# Minibinder mutations against a periplasmic heavy metal sensor

The target is a periplasmic heavy metal sensor from unclassified Nitrospirota.

Target sequence: MKRWAISMLVLGTLGTPGPTSAEKPCDDYPESKRKRCETVWKRINADAASEMAQFGRTQLKRRQEGTISQEQHLRENMAFIKHSAEKRLELLSEQMGKK

Starting binder sequence: NKELSSEEVLEVLEYVWELLKKGTITKADAIYAAVLVARDFAAEKDKPSKKEFVKTFKEILDYLEEQGFEEYEPPAYVKLFKTAKKLLKEIE

Backbone model:
């Protein structure tokens, strides 16, 4: 378990109670809003896919050129993934709370 | 500029699997992270954690396949999934 320290540092601290599930976030909505939620969620993730691919290409180039180390490359990519997932859930909540 | 040991790379993959099983990250996030980690693992000269890595990596890929990943995910992630299968074959 203490051998996790690198993973914990790369991915940040364990969150406070109650994070929304990124796999089934629309289960938190009533049936009447679920189809709209699924449509919005699908669009949010589709938009994020190209951003994530571009980030990955940039980071791989930096690692191949020696600008960043293996540890930094993993740390930055894991931080990006976590942040992106959190941002997408926030965006879903915002868009579902609008008009 | 620290290089990670084989076991440290395995620990990152195990964490990805935990996050995926808990639903903390999406399936697309998980495959992106798994490919990133597997590329690092495949590049290592010595692989003392190879058996454990392969086991965990297979568990992730089998889970995603059972969930219909190639059928429902955007093309960019389906390409990553296919890359992951190639990486598994390379590492085995």
């Amino acid at each position: 378990m203490k051998r996790w320290a690198i993973s914990m540092l790369v991915l940040g601290t364990l969150g406070t109670p109650g994070p929304t599930s990124a796999e089934k976030p629309c289960d938190d909505y009533p049936e009447s809003k679920r189809k709209r939620c699924e449509t919005v969620w699908k669009r949010i993730n589709a938009d994020a896919a190209s951003e994530m691919a571009q980030f990955g290409r940039t980071q791989l180039k930096r690692r191949q050129e020696g600008t960043i180390s293996q540890e930094q490359h993993l740390r930055e990519n894991m931080a990006f993934i976590k942040h992106s997932a959190e941002k997408r859930l926030e965006l879903l909540s915002e868009q579902m709370g609008k008009k | 500029n620290k290089e990670l040991s084989s076991e440290e790379v395995l620990e990152v993959l195990e964490y990805v699997w935990e996050l995926l099983k808990k639903g903390t990250i999406t399936k697309a996030d998980a495959i992106y992270a798994a490919v990133l980690v597997a590329r690092d693992f495949a590049a290592e000269k010595d692989k003392p954690s190879k058996k454990e890595f392969v086991k965990t990596f297979k568990e992730i890929l089998d889970y995603l396949e059972e969930q219909g990943f190639e059928e429902y995910e955007p093309p960019a992630y389906v390409k990553l999934f296919k890359t992951a299968k190639k990486l598994l074959k390379e590492i085995e």

All structures and binding outcomes here are computed predictions, not measurements.

## The N-terminal loop and helix 2

Is predicted binding up, down or flat after L4I/D29N/Y32L? Far down from the starting binder, our reference for now. In the reference, Leu4 rests against the target's Gln70 and Glu71, Asp29 forms a salt bridge with target Arg88, and Tyr32 hydrogen-bonds to target Asn77. Losing that charge and hydroxyl could be costly, but the mutant cannot be placed reliably enough to tell.

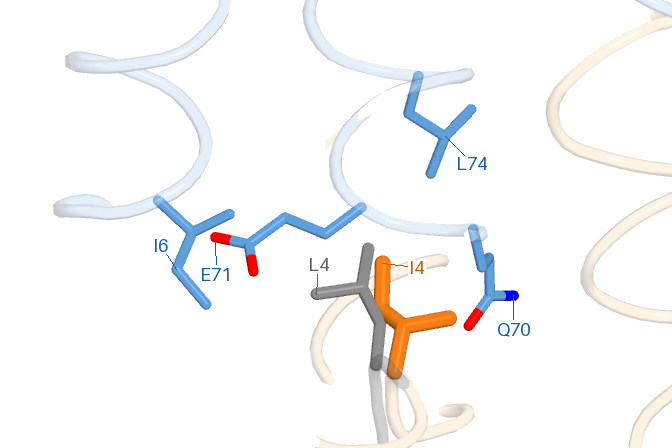
L4I overlaid on the reference pose, with the old side chain gray, the new one orange, and target Gln70, Glu71 and Leu74 blue. Throughout, dashed lines are the polar contacts of just the one model drawn; a bond that most other predictions lack is treated as absent in the text.

Would swapping the reference for E11D/A33K/D40P improve predicted binding? No, it is a large setback, again without a dependable pose. Binder Glu11 has no steady partner, while Ala33 and Asp40 lie against target Met78 and Gln70, respectively. Lysine may crowd a hydrophobic contact, and proline may distort helix 2.

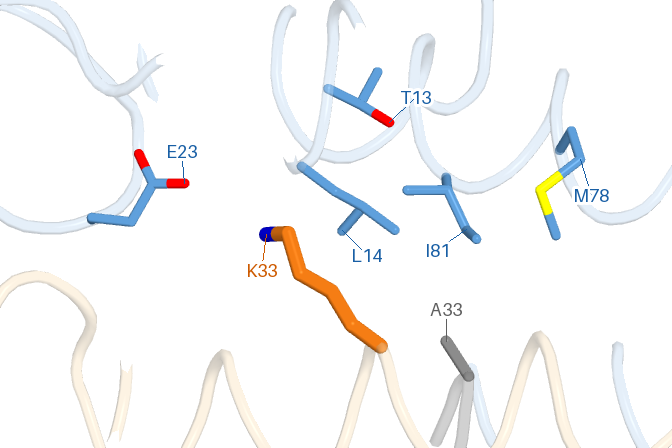
A33K with target Met78 and Ile81.

Should L4T/Y15M/L36H be avoided? Yes, predicted binding drops. In a shifted pose, binder Met15 reaches target Met78, and His36 gives up leucine's contact with target Leu74 while hydrogen-bonding to target His73. Thr4 loses the loop's hold on target Gln70 and Glu71, and the new contacts apparently fail to compensate.

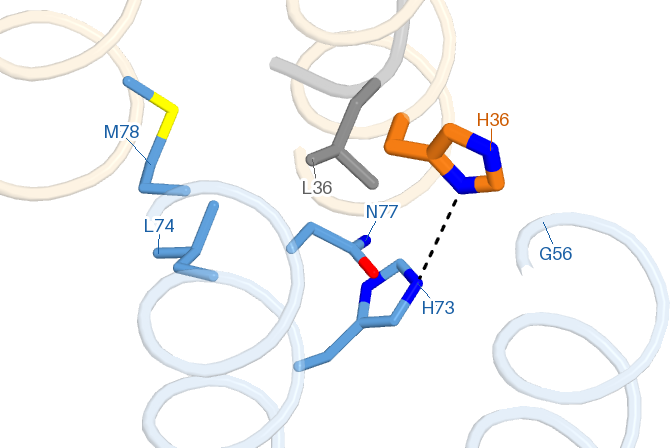
L36H with target Gly56, His73, Leu74 and Asn77.

What happens to affinity when L4F/E11F/K27R is introduced? It is predicted to fall sharply. The mutations replace the binder's Leu4, which meets target Gln70 and Glu71, and Lys27, which pairs with target Glu23. Arginine keeps that charge and both phenylalanines add bulk, but without a trustworthy pose the cause stays open.

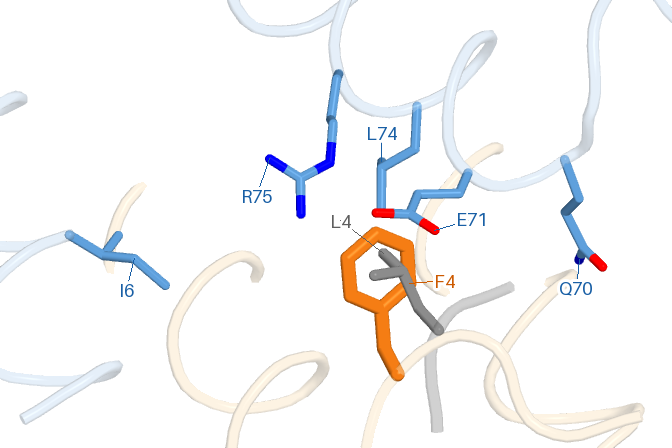
L4F with target Gln70, Glu71 and Leu74.

Does E3L/L36A send predicted binding up, down or nowhere? Down. Binder position 3 only grazes the target either way. Leu36, however, sits against target Leu74 and Asn77, which alanine hardly reaches. The shortened side chain is the likelier cause, despite a new hydrogen bond from binder Asp40 to target His73.

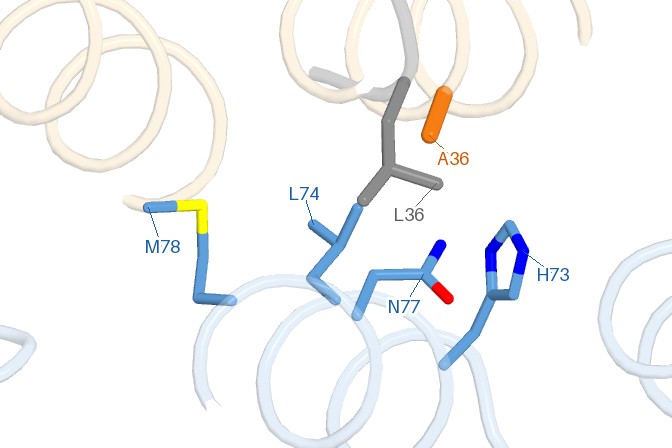
L36A with target His73, Leu74 and Asn77.

## Helix 1 and the target's Gln70–Lys82 stretch

Would V9L/V12L/Y15E improve on the reference? Yes, the predicted improvement is large, and this design becomes the reference. Binder Leu9 remains peripheral, Leu12 meets target Leu74 where valine met Met78, and Glu15 settles against Met78, whereas tyrosine only brushed target Trp4.

The pose shifts, bringing binder Leu4 onto target Leu74 and letting Asp40 hydrogen-bond to target Gln70. Fuller coverage of this hydrophobic patch plausibly outweighs the contacts lost at target Ala22 and Met52, though no single mutation can take the credit.

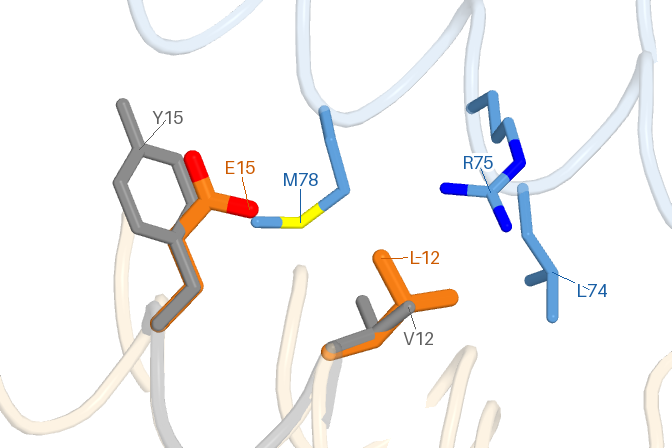
Y15E and V12L with target Leu74, Arg75 and Met78, the old binder overlaid on the new pose.

Is K2Q/L4V/D40N one to avoid? Yes, predicted binding drops steeply. Binder Gln2 loses lysine's salt bridge and backbone hydrogen bond with target Glu71, and Val4 loses the backbone bond to target Gln70. Asn40 still hydrogen-bonds to Gln70 but lacks aspartate's salt bridge to target Arg63, suggesting that charge matters here.

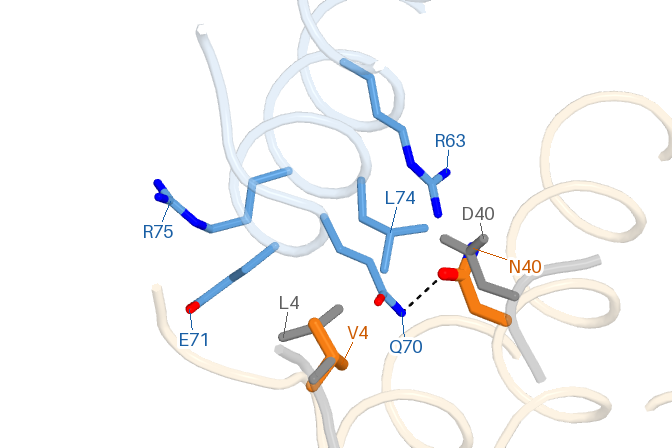
L4V and D40N with target Arg63, Gln70, Glu71 and Leu74.

How does affinity respond to L19W/Y72K? Predicted affinity rises, and both mutations join the reference. Binder Leu19 lay against target Lys82; the broader tryptophan covers Met78 too. As the pose shifts, binder Leu12 gains target Met78 and Thr24 gains target Lys82.

Binder Lys72 has no steady partner, and the tyrosine it replaces only skimmed target Thr20, but a close approach between like charges, binder Glu73 and target Glu23, disappears. Better packing, less repulsion or both could explain the gain.

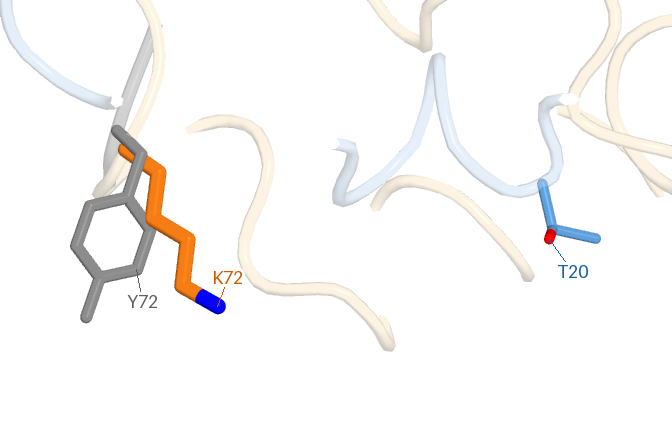
Y72K with target Thr20.

## Asp40 and the loops flanking helix 1

Up, down or flat: where does K2M/D40I take predicted binding? Far down. Binder position 2 is now marginal with either residue. Ile40 still fits against target Gln70 and Leu74, but cannot reproduce aspartate's salt bridge to Arg63 or hydrogen bond to Gln70. Binder Leu4 also loses its backbone bond. Packing alone seems insufficient here.

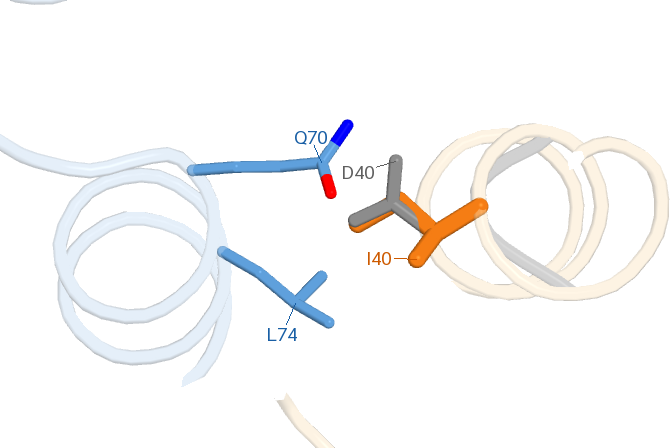
D40I with target Gln70 and Leu74, the old binder overlaid on the new pose.

Would trading the reference for K22M/T24I help? No, it is predicted to be a lateral move, so the reference stays. Binder position 22 has no lasting contact before or after, and Ile24 leans on target Lys82 as threonine does. The threonine hydroxyl appears dispensable.

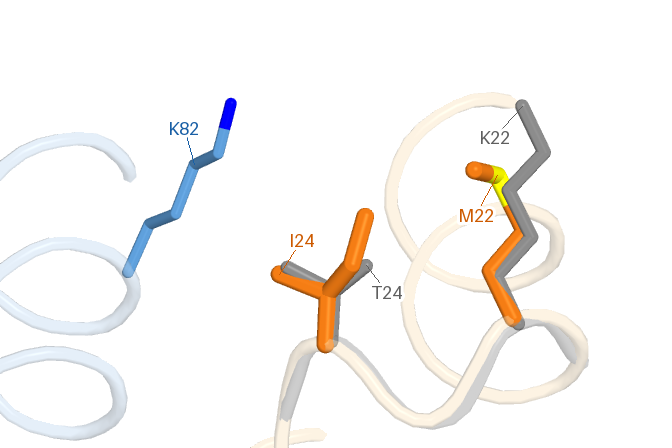
T24I and K22M with target Lys82.

Should we steer clear of K2H/L4Y/L36V? Yes, modelled binding is much weaker. Binder His2 stays peripheral, and Tyr4 keeps the backbone bond to target Gln70 while its packing moves from Gln70 to Leu74. Val36 scarcely reaches target Asn77, leucine's partner. As with alanine, a shorter side chain may leave this surface poorly covered.

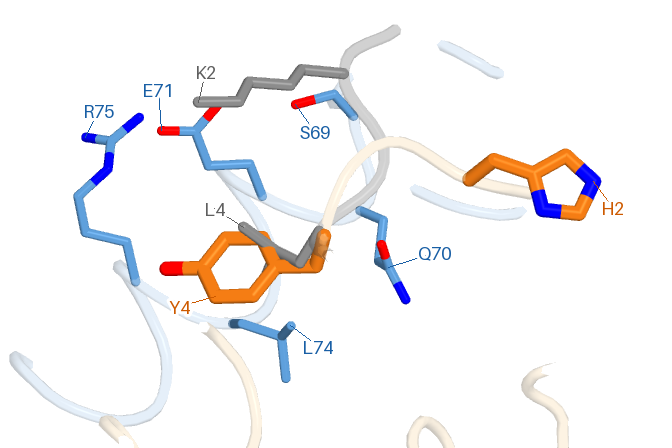
L4Y and K2H with target Gln70, Glu71 and Leu74.

What does E15F/D40Y/Y63H do to affinity? Predicted affinity falls a long way. Binder Tyr40 hydrogen-bonds to target Arg63 and His73, but the salt bridge is gone. Phe15 only brushes target Met78, binder Val16 loses its hold there, and His63 drops a faint contact with target Glu23. Lost charge pairing and looser helix 1 packing may both contribute.

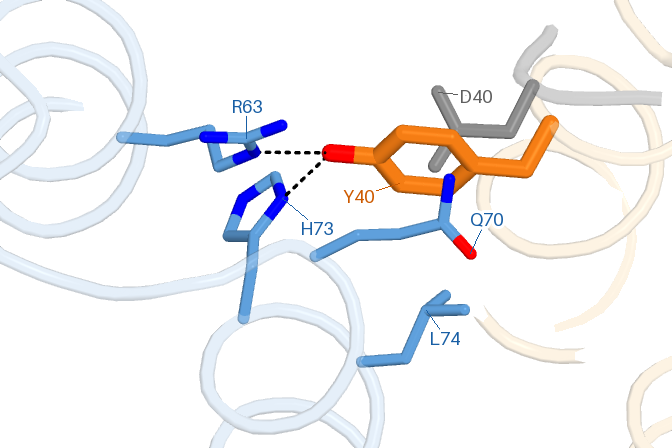
D40Y with target Arg63, Gln70, His73 and Leu74.

## The ends of helix 1 and neighboring helix 2

Is computed binding higher, lower or level with K2Y/W19Q/T24V? Much lower. Binder Trp19's contacts with target Met78 and Lys82 vanish, as does Thr24's with Lys82. The binder shifts toward the target's N-terminal segment, with Tyr2 against target Trp4 and Gln19 bonding to the backbone of target Leu9 and Leu11. Binder Leu12 leaves the Leu74/Met78 patch, apparently a poor exchange.

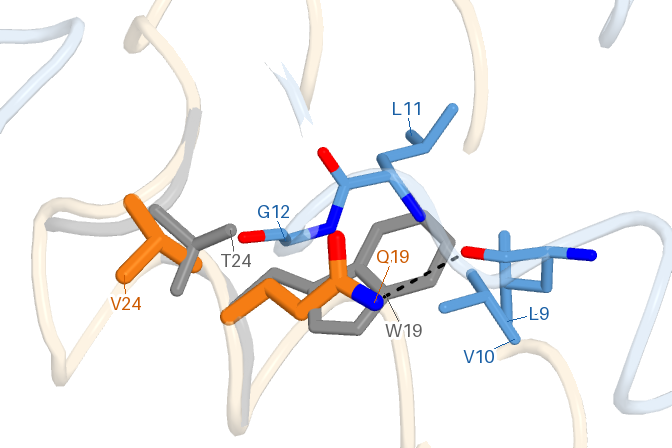
W19Q and T24V with target Leu9, Leu11 and Gly12, the old binder overlaid on the new pose.

Would K22T/G23Y/T26K be an upgrade? No, predicted binding is about the same, and the reference stands. Binder Thr22 stays unengaged, while two previously marginal positions make contact: Tyr23 forms a backbone hydrogen bond with target Ala22, and Lys26 lies along target Glu23 and Asn45. The contacts do not explain why these additions bring no gain.

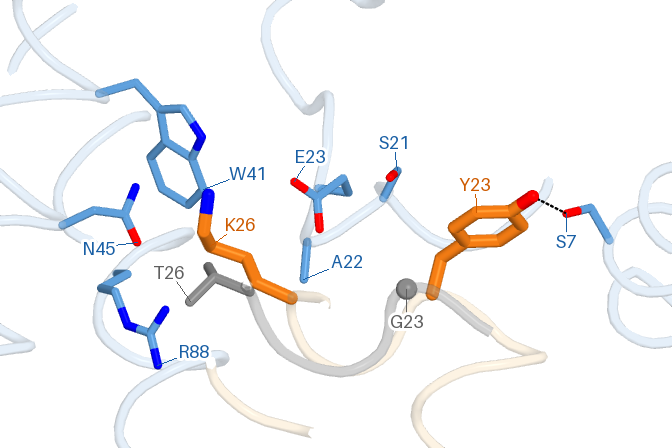
T26K and G23Y with target Ser21, Ala22, Glu23 and Asn45.

Is K2L/L4F/V37L best avoided? Yes, predicted binding drops heavily. Binder Leu2 stays marginal, Phe4 keeps leucine's contacts and adds target Trp4 and Leu74, and Leu37 closes in on Leu74 too. The pose shifts, and binder Leu12 loses that same residue. Crowding is possible, though the contacts alone do not account for so large a drop.

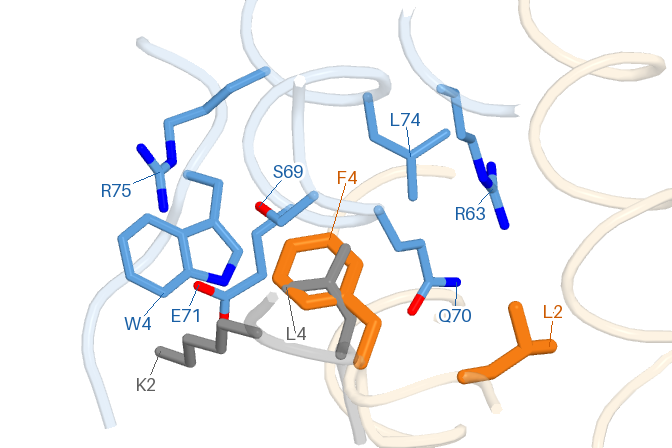
L4F and K2L with target Trp4, Gln70, Glu71 and Leu74.

What becomes of affinity with K2N/W19K? It is predicted to fall. Little changes at binder position 2, but Lys19 abandons target Met78 and Lys82 for target Leu14, and binder Leu12 and Val16 slip off Met78. Losing the ring, perhaps with repulsion from Lys82, could dislodge helix 1.

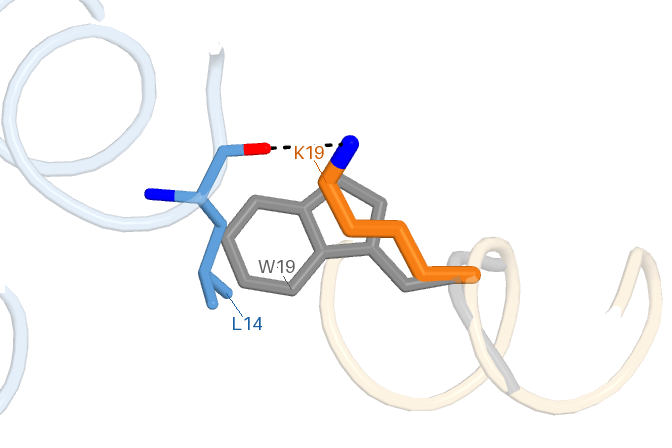
W19K with target Leu14, the old binder overlaid on the new pose.

Does predicted binding go up, go down or stay flat after V16L/D40K? It goes far down. Binder Leu16, although larger than valine, makes less contact with target Met78. Lys40 loses aspartate's bonds to target Arg63 and Gln70, and binder Leu4's backbone bond goes too. A positive charge is probably unwelcome beside Arg63.

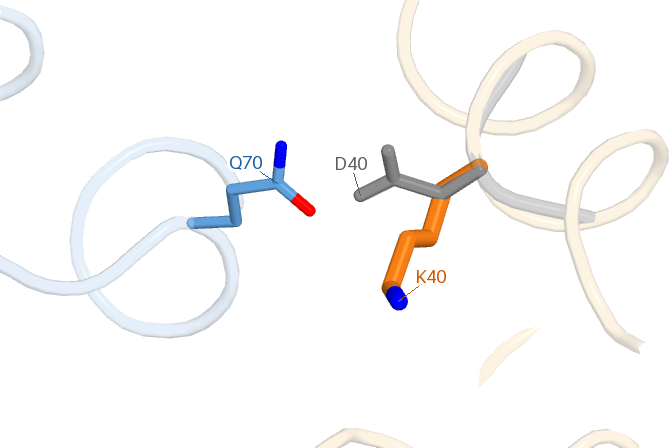
D40K with target Gln70, the old binder overlaid on the new pose.

Would switching to W19E/G23T/Y63H improve predicted binding? No, it is a sideways step, and the reference is kept. Binder Glu19 gives up target Met78 but forms a salt bridge with target Lys82. Thr23 gains hydrogen bonds to target Ser21 and Ala22, while His63 loses a faint touch on target Glu23. These polar gains may offset the missing tryptophan.

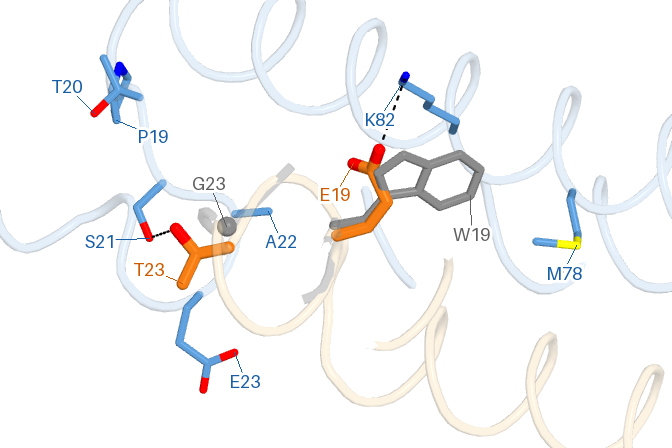
G23T and W19E with target Ser21, Ala22, Met78 and Lys82.

## The whole interface

The best design overall carries V9L/V12L/Y15E/L19W/Y72K. Its interface is confidently modelled, and it is predicted to bind far better than the start.

Its sequence: NKELSSEELLELLEEVWEWLKKGTITKADAIYAAVLVARDFAAEKDKPSKKEFVKTFKEILDYLEEQGFEEKEPPAYVKLFKTAKKLLKEIE

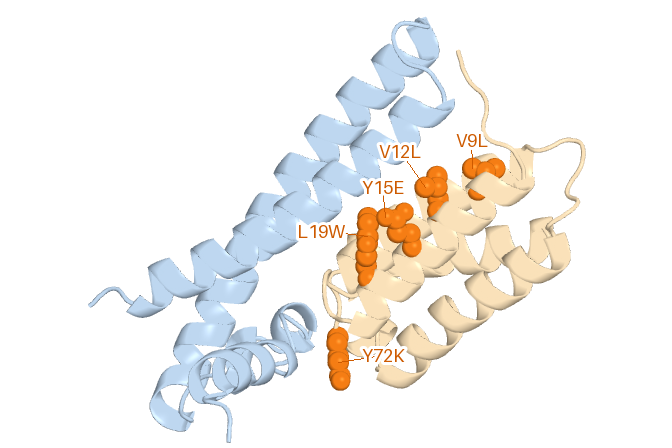
The final complex, with the target pale blue, the binder pale orange, and side chains that differ from the start as orange spheres.

The predictions favor a binder that covers the target's Leu74 and Met78, as Leu12, Glu15, Val16 and Trp19 do together. Binder position 19, facing target Lys82, seems to suit a broad aromatic ring or possibly an acid; designs with lysine or glutamine there fare worse. Since every design changes several residues, these preferences remain inferences.

On binder helix 2, the predictions favor Asp40, which pairs with target Arg63 and hydrogen-bonds to Gln70. Every design replacing it fares far worse. They also favor Leu36 against target Asn77 over histidine or shorter side chains. Binder Asp29 and Tyr32, though less tested, cover target Ile81, with Asp29 also bridging to target Arg88.

In the binder's N-terminal loop, Leu4 is favored beside target Gln70 and Glu71, as designs with beta-branched or aromatic replacements all lose ground. Binder positions 22, 23, 24 and 26 tolerate change without a predicted gain. The main things to avoid are removing Asp40's charge, replacing Leu4, shrinking Leu36 and pulling helix 1 off the target's hydrophobic patch.